# Nanobody side chains against a nitrite reductase subunit

The target is the small subunit of a bacterial NADH-dependent nitrite reductase. The site considered here is made mostly of β-strands, with adjoining loops and a little helix. The binder is a 124-residue nanobody, whose three binding loops are CDR1, CDR2 and CDR3.

Target sequence: MSWITVCKLDDIVPNTGVCALVGGRQVAVFRLDDDSVYAMSNHDPYSRANVLSRGIVGDLKGELVVASPVYKQHFSLVSGQCLEDPQVRVAVYPARVDGDVVMVEA

Starting nanobody: EVQLVESGGGVVQPGGSLRLSCAASGFDLYLFEMYWYRQAAGIERELIASISFRAITEYADSVKGRFTISRDNSENTMYLQMNSLRAEDTGLYYCVKQRVVLNPDPDDDDNDHWGQGTLVTVSS

Predicted starting complex, target first:
């Protein structure tokens, strides 16, 4: 696995996400209002669709999450774990901001 | 549209030097990690050098100390300075950008962007 430049930080509106197609995978990349970034698989296991980048980013009882745009399950931005069903998990990838670009290890 | 055009290849004697160029269009080269690959006849393509957006460089052991990757952001061009050339350096040299598609359409592919290659022949 290697670090890959995905986009400029300014390509992601704060508190939203984008989808990057990298190496045959769709990776959702989220930017928070403190400019921290998080990356996970774009695949929503409940809807079976690549939609998580369009989800709503938020904080649920101290956990940073994205809510799926389809069925509204919440996935931790840190662990990928579904809050409603702890046995369900979405793959997460290391992500960082380096200068003015966003990088993901995938 | 992303395009990568290599130039500067040719025939040189062992111990000689060449400077390869990769002119990039359709994107700002300095924002992305860029690569040089080479392919000798009958051998798989070999990654020989990379330069990150922070200008951090890495090299294959086979070329370390002899080759230098660099870029000129005002010309949107990447270079490979090849010194102390050896017969084993003969091959087709490619400029490569890893493809990243942001918010892809269903039909987008993820194949890397490769130039056409420029041929380097080291012979006496």
């Amino acid at each position: 696995m290697s670090w890959i430049t995905v986009c400029k930080l300014d390509d992601i509106v704060p508190n939203t996400g984008v989808c990057a197609l990298v190496g045959g995978r769709q990776v959702a990349v989220f930017r928070l209002d403190d400019d921290s970034v998080y990356a996970m698989s774009n695949h929503d296991p409940y809807s079976r669709a690549n939609v998580l980048s369009r989800g709503i980013v938020g904080d649920l009882k101290g956990e940073l999450v994205v809510a799926s745009p389809v069925y509204k399950q919440h996935f931790s931005l840190v662990s990928g774990q579904c809050l409603e069903d702890p046995q369900v998990r979405v793959a997460v990838y290391p992500a960082r901001v380096d200068g003015d670009v966003v990088m993901v290890e995938a | 549209e992303v395009q990568l055009v290599e130039s500067g290849g040719g025939v040189v004697q062992p111990g000689g030097s060449l400077r390869l160029s990769c002119a990039a269009s359709g994107f700002d080269l300095y924002l992305f990690e860029m690569y040089w690959y080479r392919q000798a006849a009958g051998i798989e393509r070999e990654l020989i050098a990379s330069i990150s957006f922070r200008a951090i460089t890495e090299y294959a052991d086979s070329v370390k100390g002899r080759f230098t990757i660099s870029r000129d952001n005002s010309e949107n061009t990447m270079y490979l300075q090849m010194n102390s050339l050896r017969a084993e350096d003969t091959g087709l040299y490619y400029c490569v950008k890893q493809r990243v598609v942001l918010n892809p359409d269903p039909d987008d592919d993820d194949n890397d962007h490769w130039g056409q290659g420029t041929l380097v022949t080291v012979s006496s």

All structures and outcomes here are computed, not measured, and real binding may differ. Each change is made on the best design so far, and numbering runs sequentially along each chain, without an antibody scheme.

## CDR3 and the target strands

Q: Does changing binder Pro104 to Glu give a design predicted to outperform the start at binding?

A: No, it is predicted to underperform. Neither design can be placed reliably on the target, so contacts cannot explain the difference. Pro104 stays.

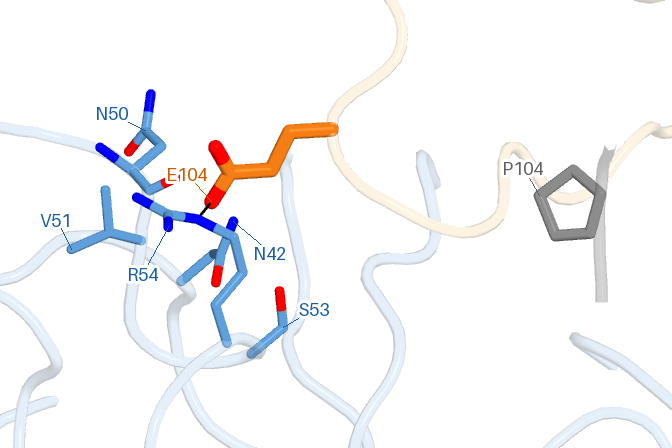
Binder Pro104 to Glu near target Asn50, Val51 and Ser53, with the old binder laid onto the new pose, the old side chain gray, the new one orange and target residues blue. Throughout, dashed lines are the polar contacts of just the one model drawn; a bond that most other predictions lack is treated as absent in the text.

Q: Does binder Asp110 to Val represent an improvement in predicted binding?

A: Yes, an improvement. The nanobody now takes up a defined position, with Val110 resting against target Leu21. A small hydrophobic side chain suits a leucine neighbor and may help settle this previously uncertain interface. Val110 is carried forward.

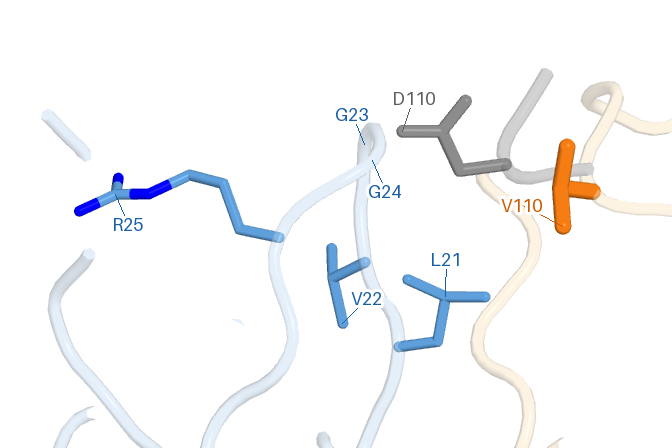
Binder Asp110 to Val beside the target stretch from Leu21 to Arg25.

Q: Is binder Asn103 to Met predicted to enhance affinity, reduce it or leave it unchanged?

A: It greatly reduces predicted affinity. Asn103 lies against target Val18 and hydrogen-bonds to the backbone of target Cys19 through both its own backbone and its side chain. With Met, no dependable binding arrangement emerges. Methionine lacks the amide, so the lost side-chain bond is a likely cause. Asn103 stays.

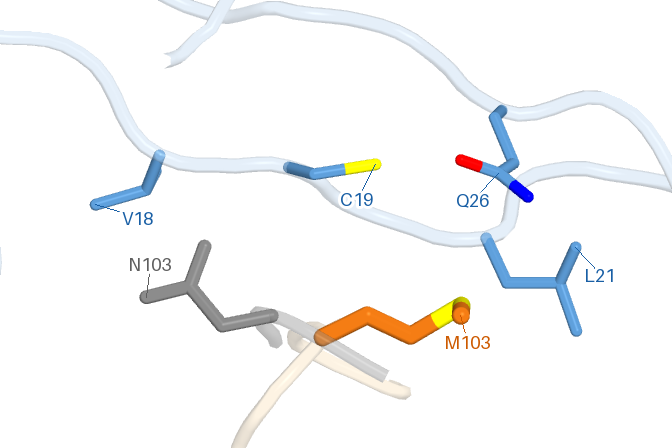
Binder Asn103 to Met with target Val18, Cys19, Leu21 and Gln26.

Q: Is weaker binding expected after changing binder Val100 to Leu and Leu102 to Phe together?

A: Yes, much weaker binding is predicted. In the best design so far, Val100 nestles against target Val6 and Val22, and Leu102 against target Cys7 and Ala20. The new design has no reliable placement. Both replacements are hydrophobic but larger, which suggests crowding, although neither can be blamed individually. Both are dropped.

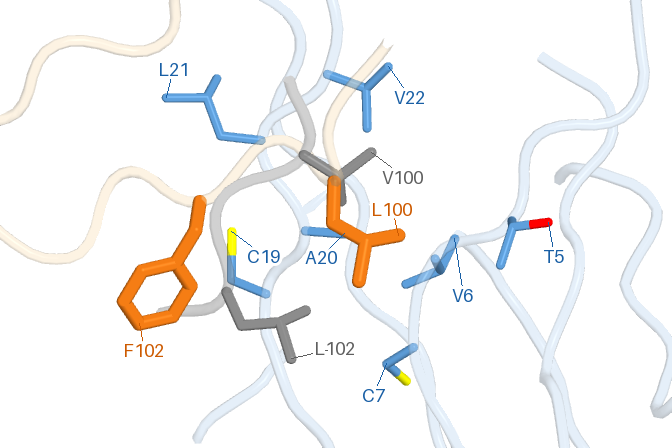
Binder Val100 to Leu and Leu102 to Phe, laid onto the earlier pose near target Val6, Cys7, Ala20 and Val22.

## CDR1 beside target Lys8

Q: How is the design with binder Leu31 to Val expected to bind, compared with the best design so far?

A: It is expected to bind more tightly. Leu31 offers only a backbone hydrogen bond to target Thr5. Valine keeps that bond and also fits against target Lys8 and Val101. Nearby, binder Asp28 gains contact and a salt bridge with target Lys8, and binder Tyr30 gains a hydrogen bond to target Asp100. The shorter side chain may let the whole loop sit closer.

Elsewhere, binder Arg54 moves away from the like charge of target Arg96, while binder Phe53 and Gln98 lose touch with target Met103 and Val22, respectively. Val31 is carried forward.

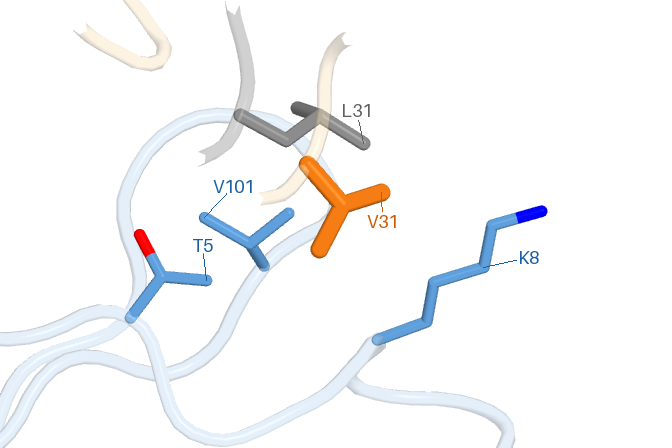
Binder Leu31 to Val with target Thr5, Lys8 and Val101.

Q: Does Tyr30 to His make this nanobody a better binder in the prediction?

A: No, a far worse one. Tyr30 lies against target Lys8 and Asp100 and hydrogen-bonds to the latter, whereas histidine only grazes Asp100. The smaller ring probably lacks the reach to engage both. Binder Phe53 regains contact with target Met103, but this does not compensate. Tyr30 stays.

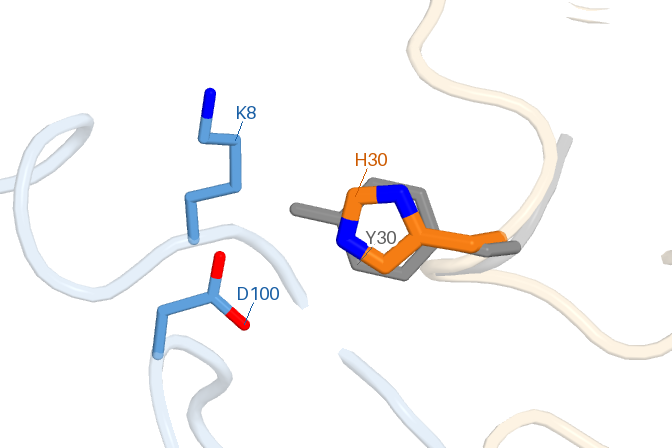
Binder Tyr30 to His with target Lys8 and Asp100.

## The CDR2 and CDR3 surfaces

Q: Is the design with binder Val100 to Tyr predicted to outperform the best design so far?

A: No, it is predicted to underperform by a wide margin. Val100 sits against target Val6, and with tyrosine the nanobody's position becomes uncertain. A bulky ring probably does not fit where valine meets the strand. Val100 stays.

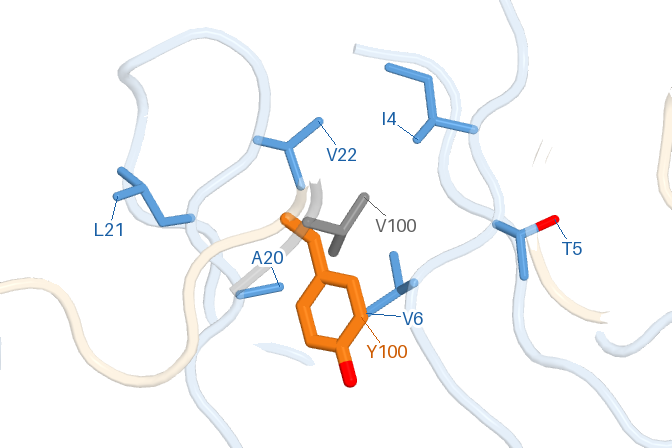
Binder Val100 to Tyr, laid onto the earlier pose near target Ile4, Val6 and Val22.

Q: Do binder Phe53 to Tyr and Arg99 to Gly together improve predicted binding?

A: Yes, they do. In CDR2, Tyr53 keeps the ring's contacts with target Asp98 and Val101 and adds hydrogen bonds to the backbone and side chain of target Asp100. A hydroxyl is a natural partner for this acidic turn. In CDR3, Arg99 only brushes target Leu21, and Gly99 only brushes target Leu21 and Val22.

The new bonds may explain the gain, but glycine also removes a charge and frees the backbone, so the credit cannot be assigned. Both changes are carried forward.

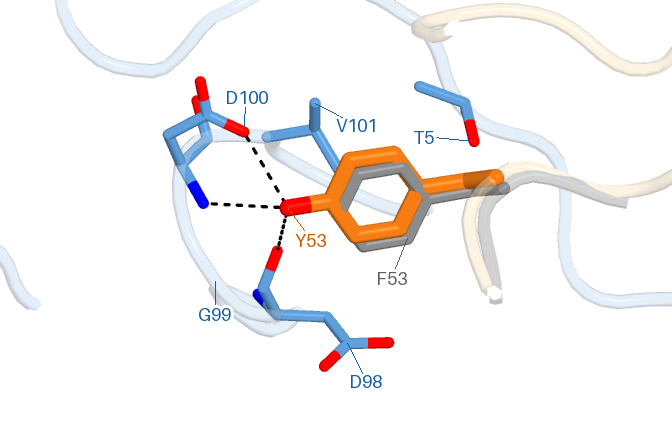
Binder Phe53 to Tyr with target Asp98, Gly99, Asp100 and Val101.

Q: Is binder Val110 to Phe predicted to be affinity-enhancing, affinity-reducing or affinity-neutral?

A: It is predicted to be neutral. Valine touches target Leu21 and Gly24, and phenylalanine extends this to target Gly23. Extra hydrophobic bulk seems to earn little against a glycine loop, which presents mostly backbone. Val110 remains in the best design so far.

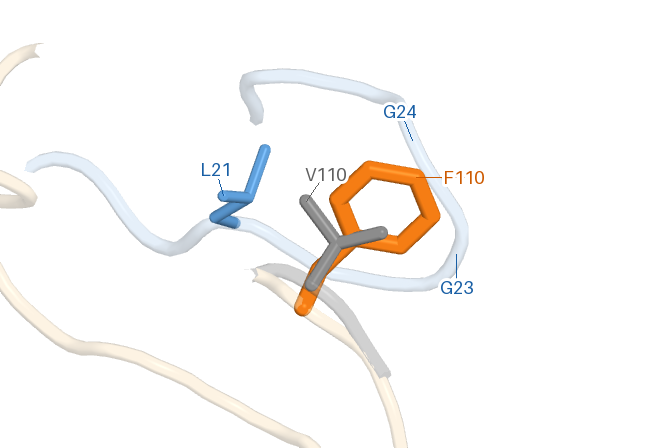
Binder Val110 to Phe with target Leu21, Gly23 and Gly24.

Q: Is weaker binding predicted with binder Arg54 to Asn and Val100 to Tyr combined?

A: Yes, far weaker binding is expected. Beforehand, Arg54 forms a salt bridge with target Asp98, and Val100 meets target Val6 and Val22. Afterward, the complex cannot be modelled with confidence. Asparagine gives up the charge pairing, but Tyr100 alone is already very damaging in an earlier design, so the separate cost of losing Arg54 is unknown. Neither change is kept.

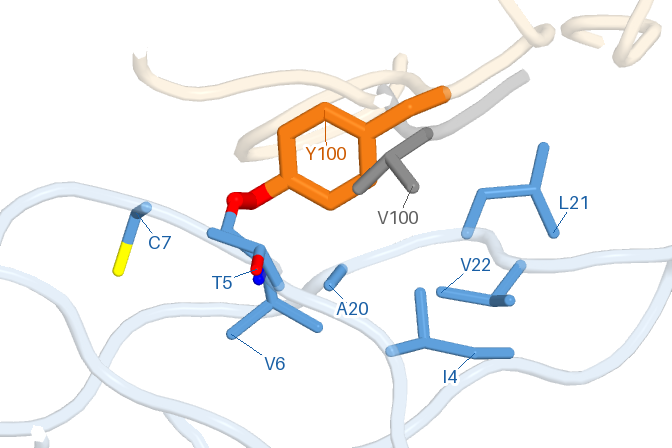
Binder Val100 to Tyr with target Val6, Cys7, Ala20 and Val22.

Q: How does binder Val110 to Asp affect modelled binding, compared with the best design so far?

A: The design is modelled to bind more tightly. Valine touches target Leu21 and Gly24. Aspartate lies against target Leu21 and Val22 and hydrogen-bonds to the backbone of target Gly23 and Gly24. A carboxylate is well suited to accepting bonds from a loop's exposed NH groups.

This restores the starting residue and reverses the earlier preference for valine. Plausibly, aspartate pays off only once the rest of the interface, now changed at binder positions 31, 53 and 99, holds it in place. Asp110 is carried forward.

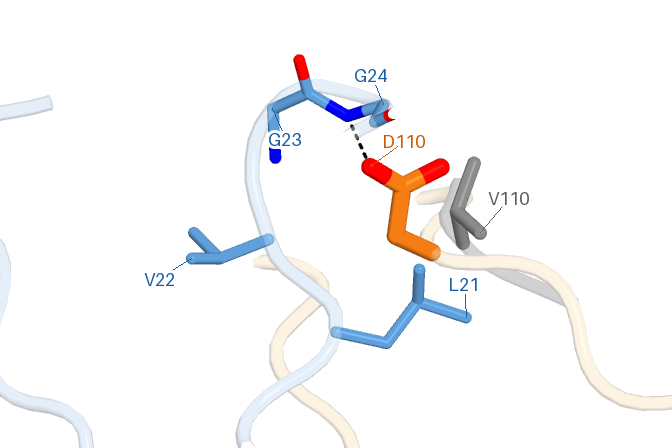
Binder Val110 to Asp with target Leu21, Val22, Gly23 and Gly24.

## CDR1 and target Asp100

Q: Is Tyr30 to Gln predicted to make the nanobody a better binder?

A: No, a worse one. Tyrosine engages target Lys8 and Asp100, while glutamine makes no lasting contact with the target. Binder Tyr53 also loses a hydrogen bond to target Asp100, and binder Leu102 loses contact with target Ala20. The ability to hydrogen-bond is apparently not enough without tyrosine's rigid reach. Tyr30 stays.

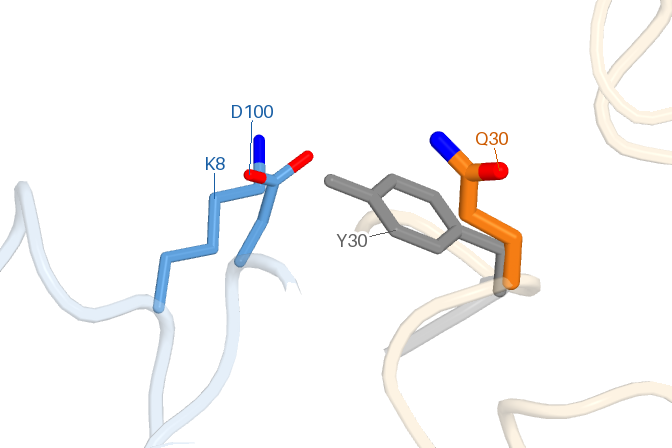
Binder Tyr30 to Gln with target Lys8 and Asp100.

Q: Does the design with binder Tyr30 to Met outperform the best design so far in computed binding?

A: No, it falls far short. Methionine holds on to neither target Lys8 nor Asp100. Binder Tyr53 loses hydrogen bonds to target Asp100 and the backbone of target Asp98, and binder Leu102 again parts from target Ala20. A flexible hydrophobic chain seems a poor substitute for a ring with a polar tip. The change is dropped.

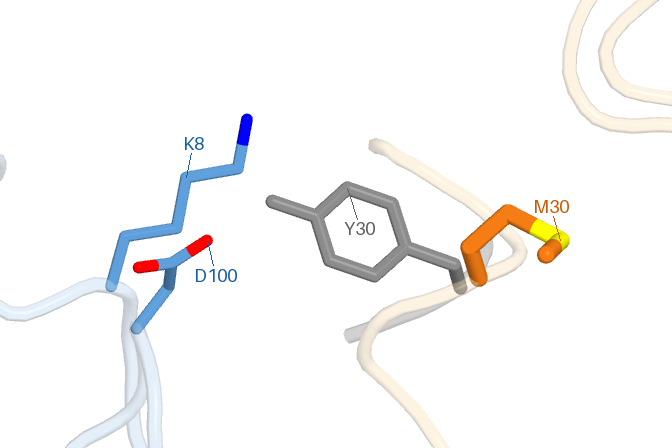
Binder Tyr30 to Met with target Lys8 and Asp100.

## CDR3 at the target's glycine loop

Q: Does binder Asp110 to Ile represent an improvement in predicted binding?

A: No, a large regression. Isoleucine keeps contact with target Leu21 but gives up target Val22 and the hydrogen bonds to the backbone of target Gly23 and Gly24. Like valine, it has no side-chain acceptor, which supports the inference that those bonds matter in the present design. Asp110 stays.

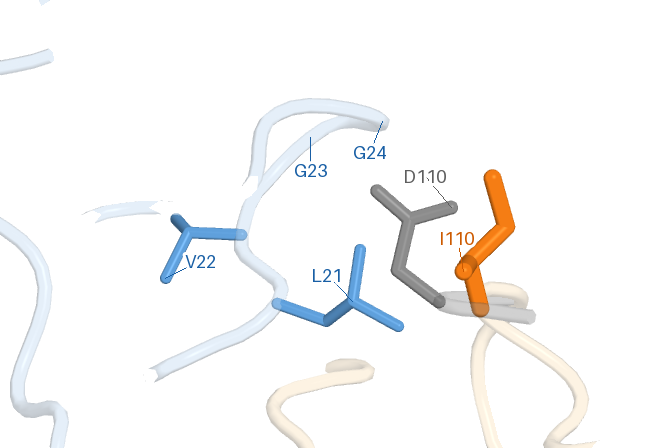
Binder Asp110 to Ile with target Leu21, Val22, Gly23 and Gly24.

## The CDR1 cluster around target Lys8

Q: How would one categorise binder Val31 to Ser for predicted affinity: enhancing, reducing or neutral?

A: Strongly reducing. Serine preserves the backbone hydrogen bond to target Thr5 but loses valine's fit against target Lys8 and Val101. Binder Tyr30 also lets go of target Lys8 and Asp100. New contacts, from binder Phe32 to target Thr5 and from binder Tyr53 to target Asp98 and Met103, do not make up for this. Since valine also beats leucine, the position seems to need a compact hydrophobic side chain. Val31 stays.

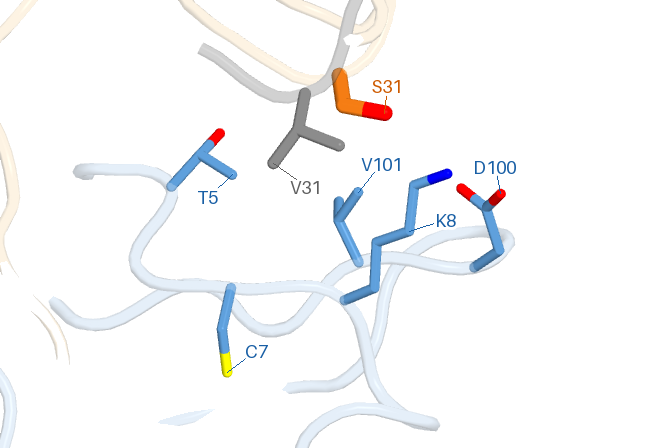
Binder Val31 to Ser with target Thr5, Lys8, Asp100 and Val101.

Q: Is the design with binder Tyr30 to Arg expected to bind less well than the best design so far?

A: Yes, much weaker binding is predicted. In place of tyrosine's snug contacts and hydrogen bond, arginine forms a salt bridge with target Asp100 but brings a positive charge close to target Lys8. Binder Tyr53 loses its bond to the backbone of target Asp100, and binder Leu102 loses target Ala20. Repulsion and poorer fit probably outweigh the salt bridge. Tyr30 stays.

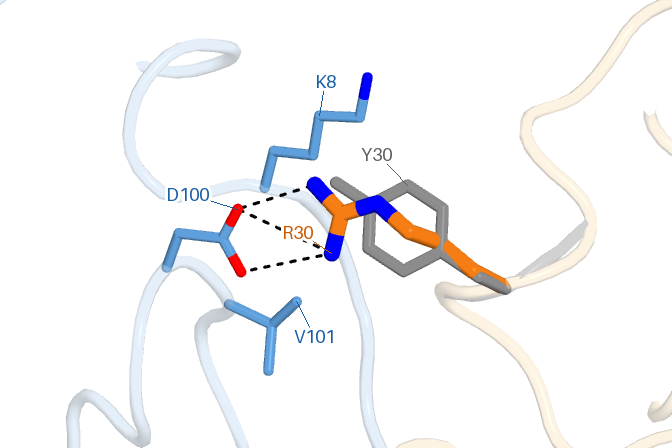
Binder Tyr30 to Arg with target Lys8, Asp100 and Val101.

Q: How is the design with binder Asp28 to Glu expected to bind, compared with the best design so far?

A: It is expected to bind about equally well. Either acid lies against target Lys8 and forms a salt bridge with it, although binder Tyr30 loses its own contact with that lysine in the Glu design. The extra length appears tolerable while the charge pair survives. With no clear gain, Asp28 stays.

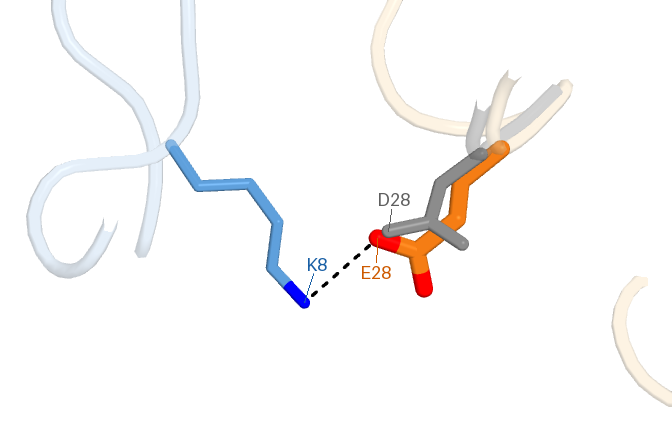
Binder Asp28 to Glu with target Lys8.

## The whole interface

The best design overall carries Leu31 to Val, Phe53 to Tyr and Arg99 to Gly, with position 110 back at its original Asp. It is predicted to bind far better than the start, and its interface is modelled with confidence.

Final nanobody: EVQLVESGGGVVQPGGSLRLSCAASGFDLYVFEMYWYRQAAGIERELIASISYRAITEYADSVKGRFTISRDNSENTMYLQMNSLRAEDTGLYYCVKQGVVLNPDPDDDDNDHWGQGTLVTVSS

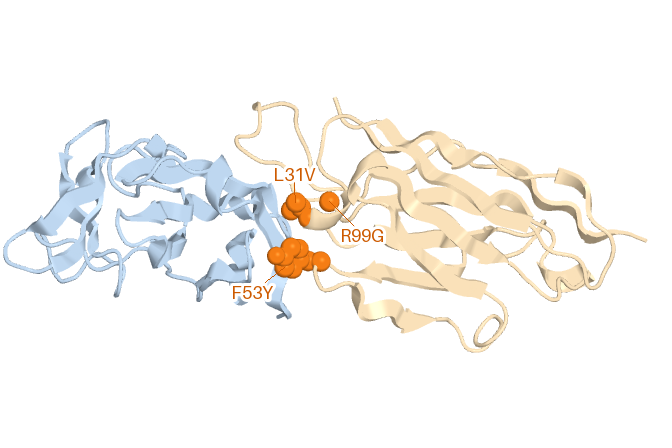
The final complex, with the target pale blue, the binder pale orange and side chains that differ from the start as orange spheres.

In the binder's CDR1, the predictions favor an acid at position 28 to pair with target Lys8, tyrosine at 30 to span target Lys8 and Asp100, and a compact valine at 31 against target Lys8 and Val101. In CDR2, the favored design has Tyr53 hydrogen-bonding to target Asp98 and Asp100, and Arg54 pairing with target Asp98. Neither residue is tested alone, nor is binder Gly99.

In CDR3, the predictions favor keeping hydrophobic Val100 and Leu102 against the target strands. Between them, binder Val101 bonds backbone to backbone with target Leu21. Binder Asn103 supplies an amide for the backbone of target Cys19, and binder Pro104 rests on target Cys19 and Leu21. Once the rest of the interface is in place, aspartate is favored at binder position 110, facing the backbone of target Gly23 and Gly24.

On the binder, the predictions disfavor Tyr at 100, enlarging 100 and 102 together, Met at 103, Glu at 104 and Ile at 110. They also disfavor Leu or Ser at 31 and each tested replacement for Tyr30, including a positive charge next to target Lys8.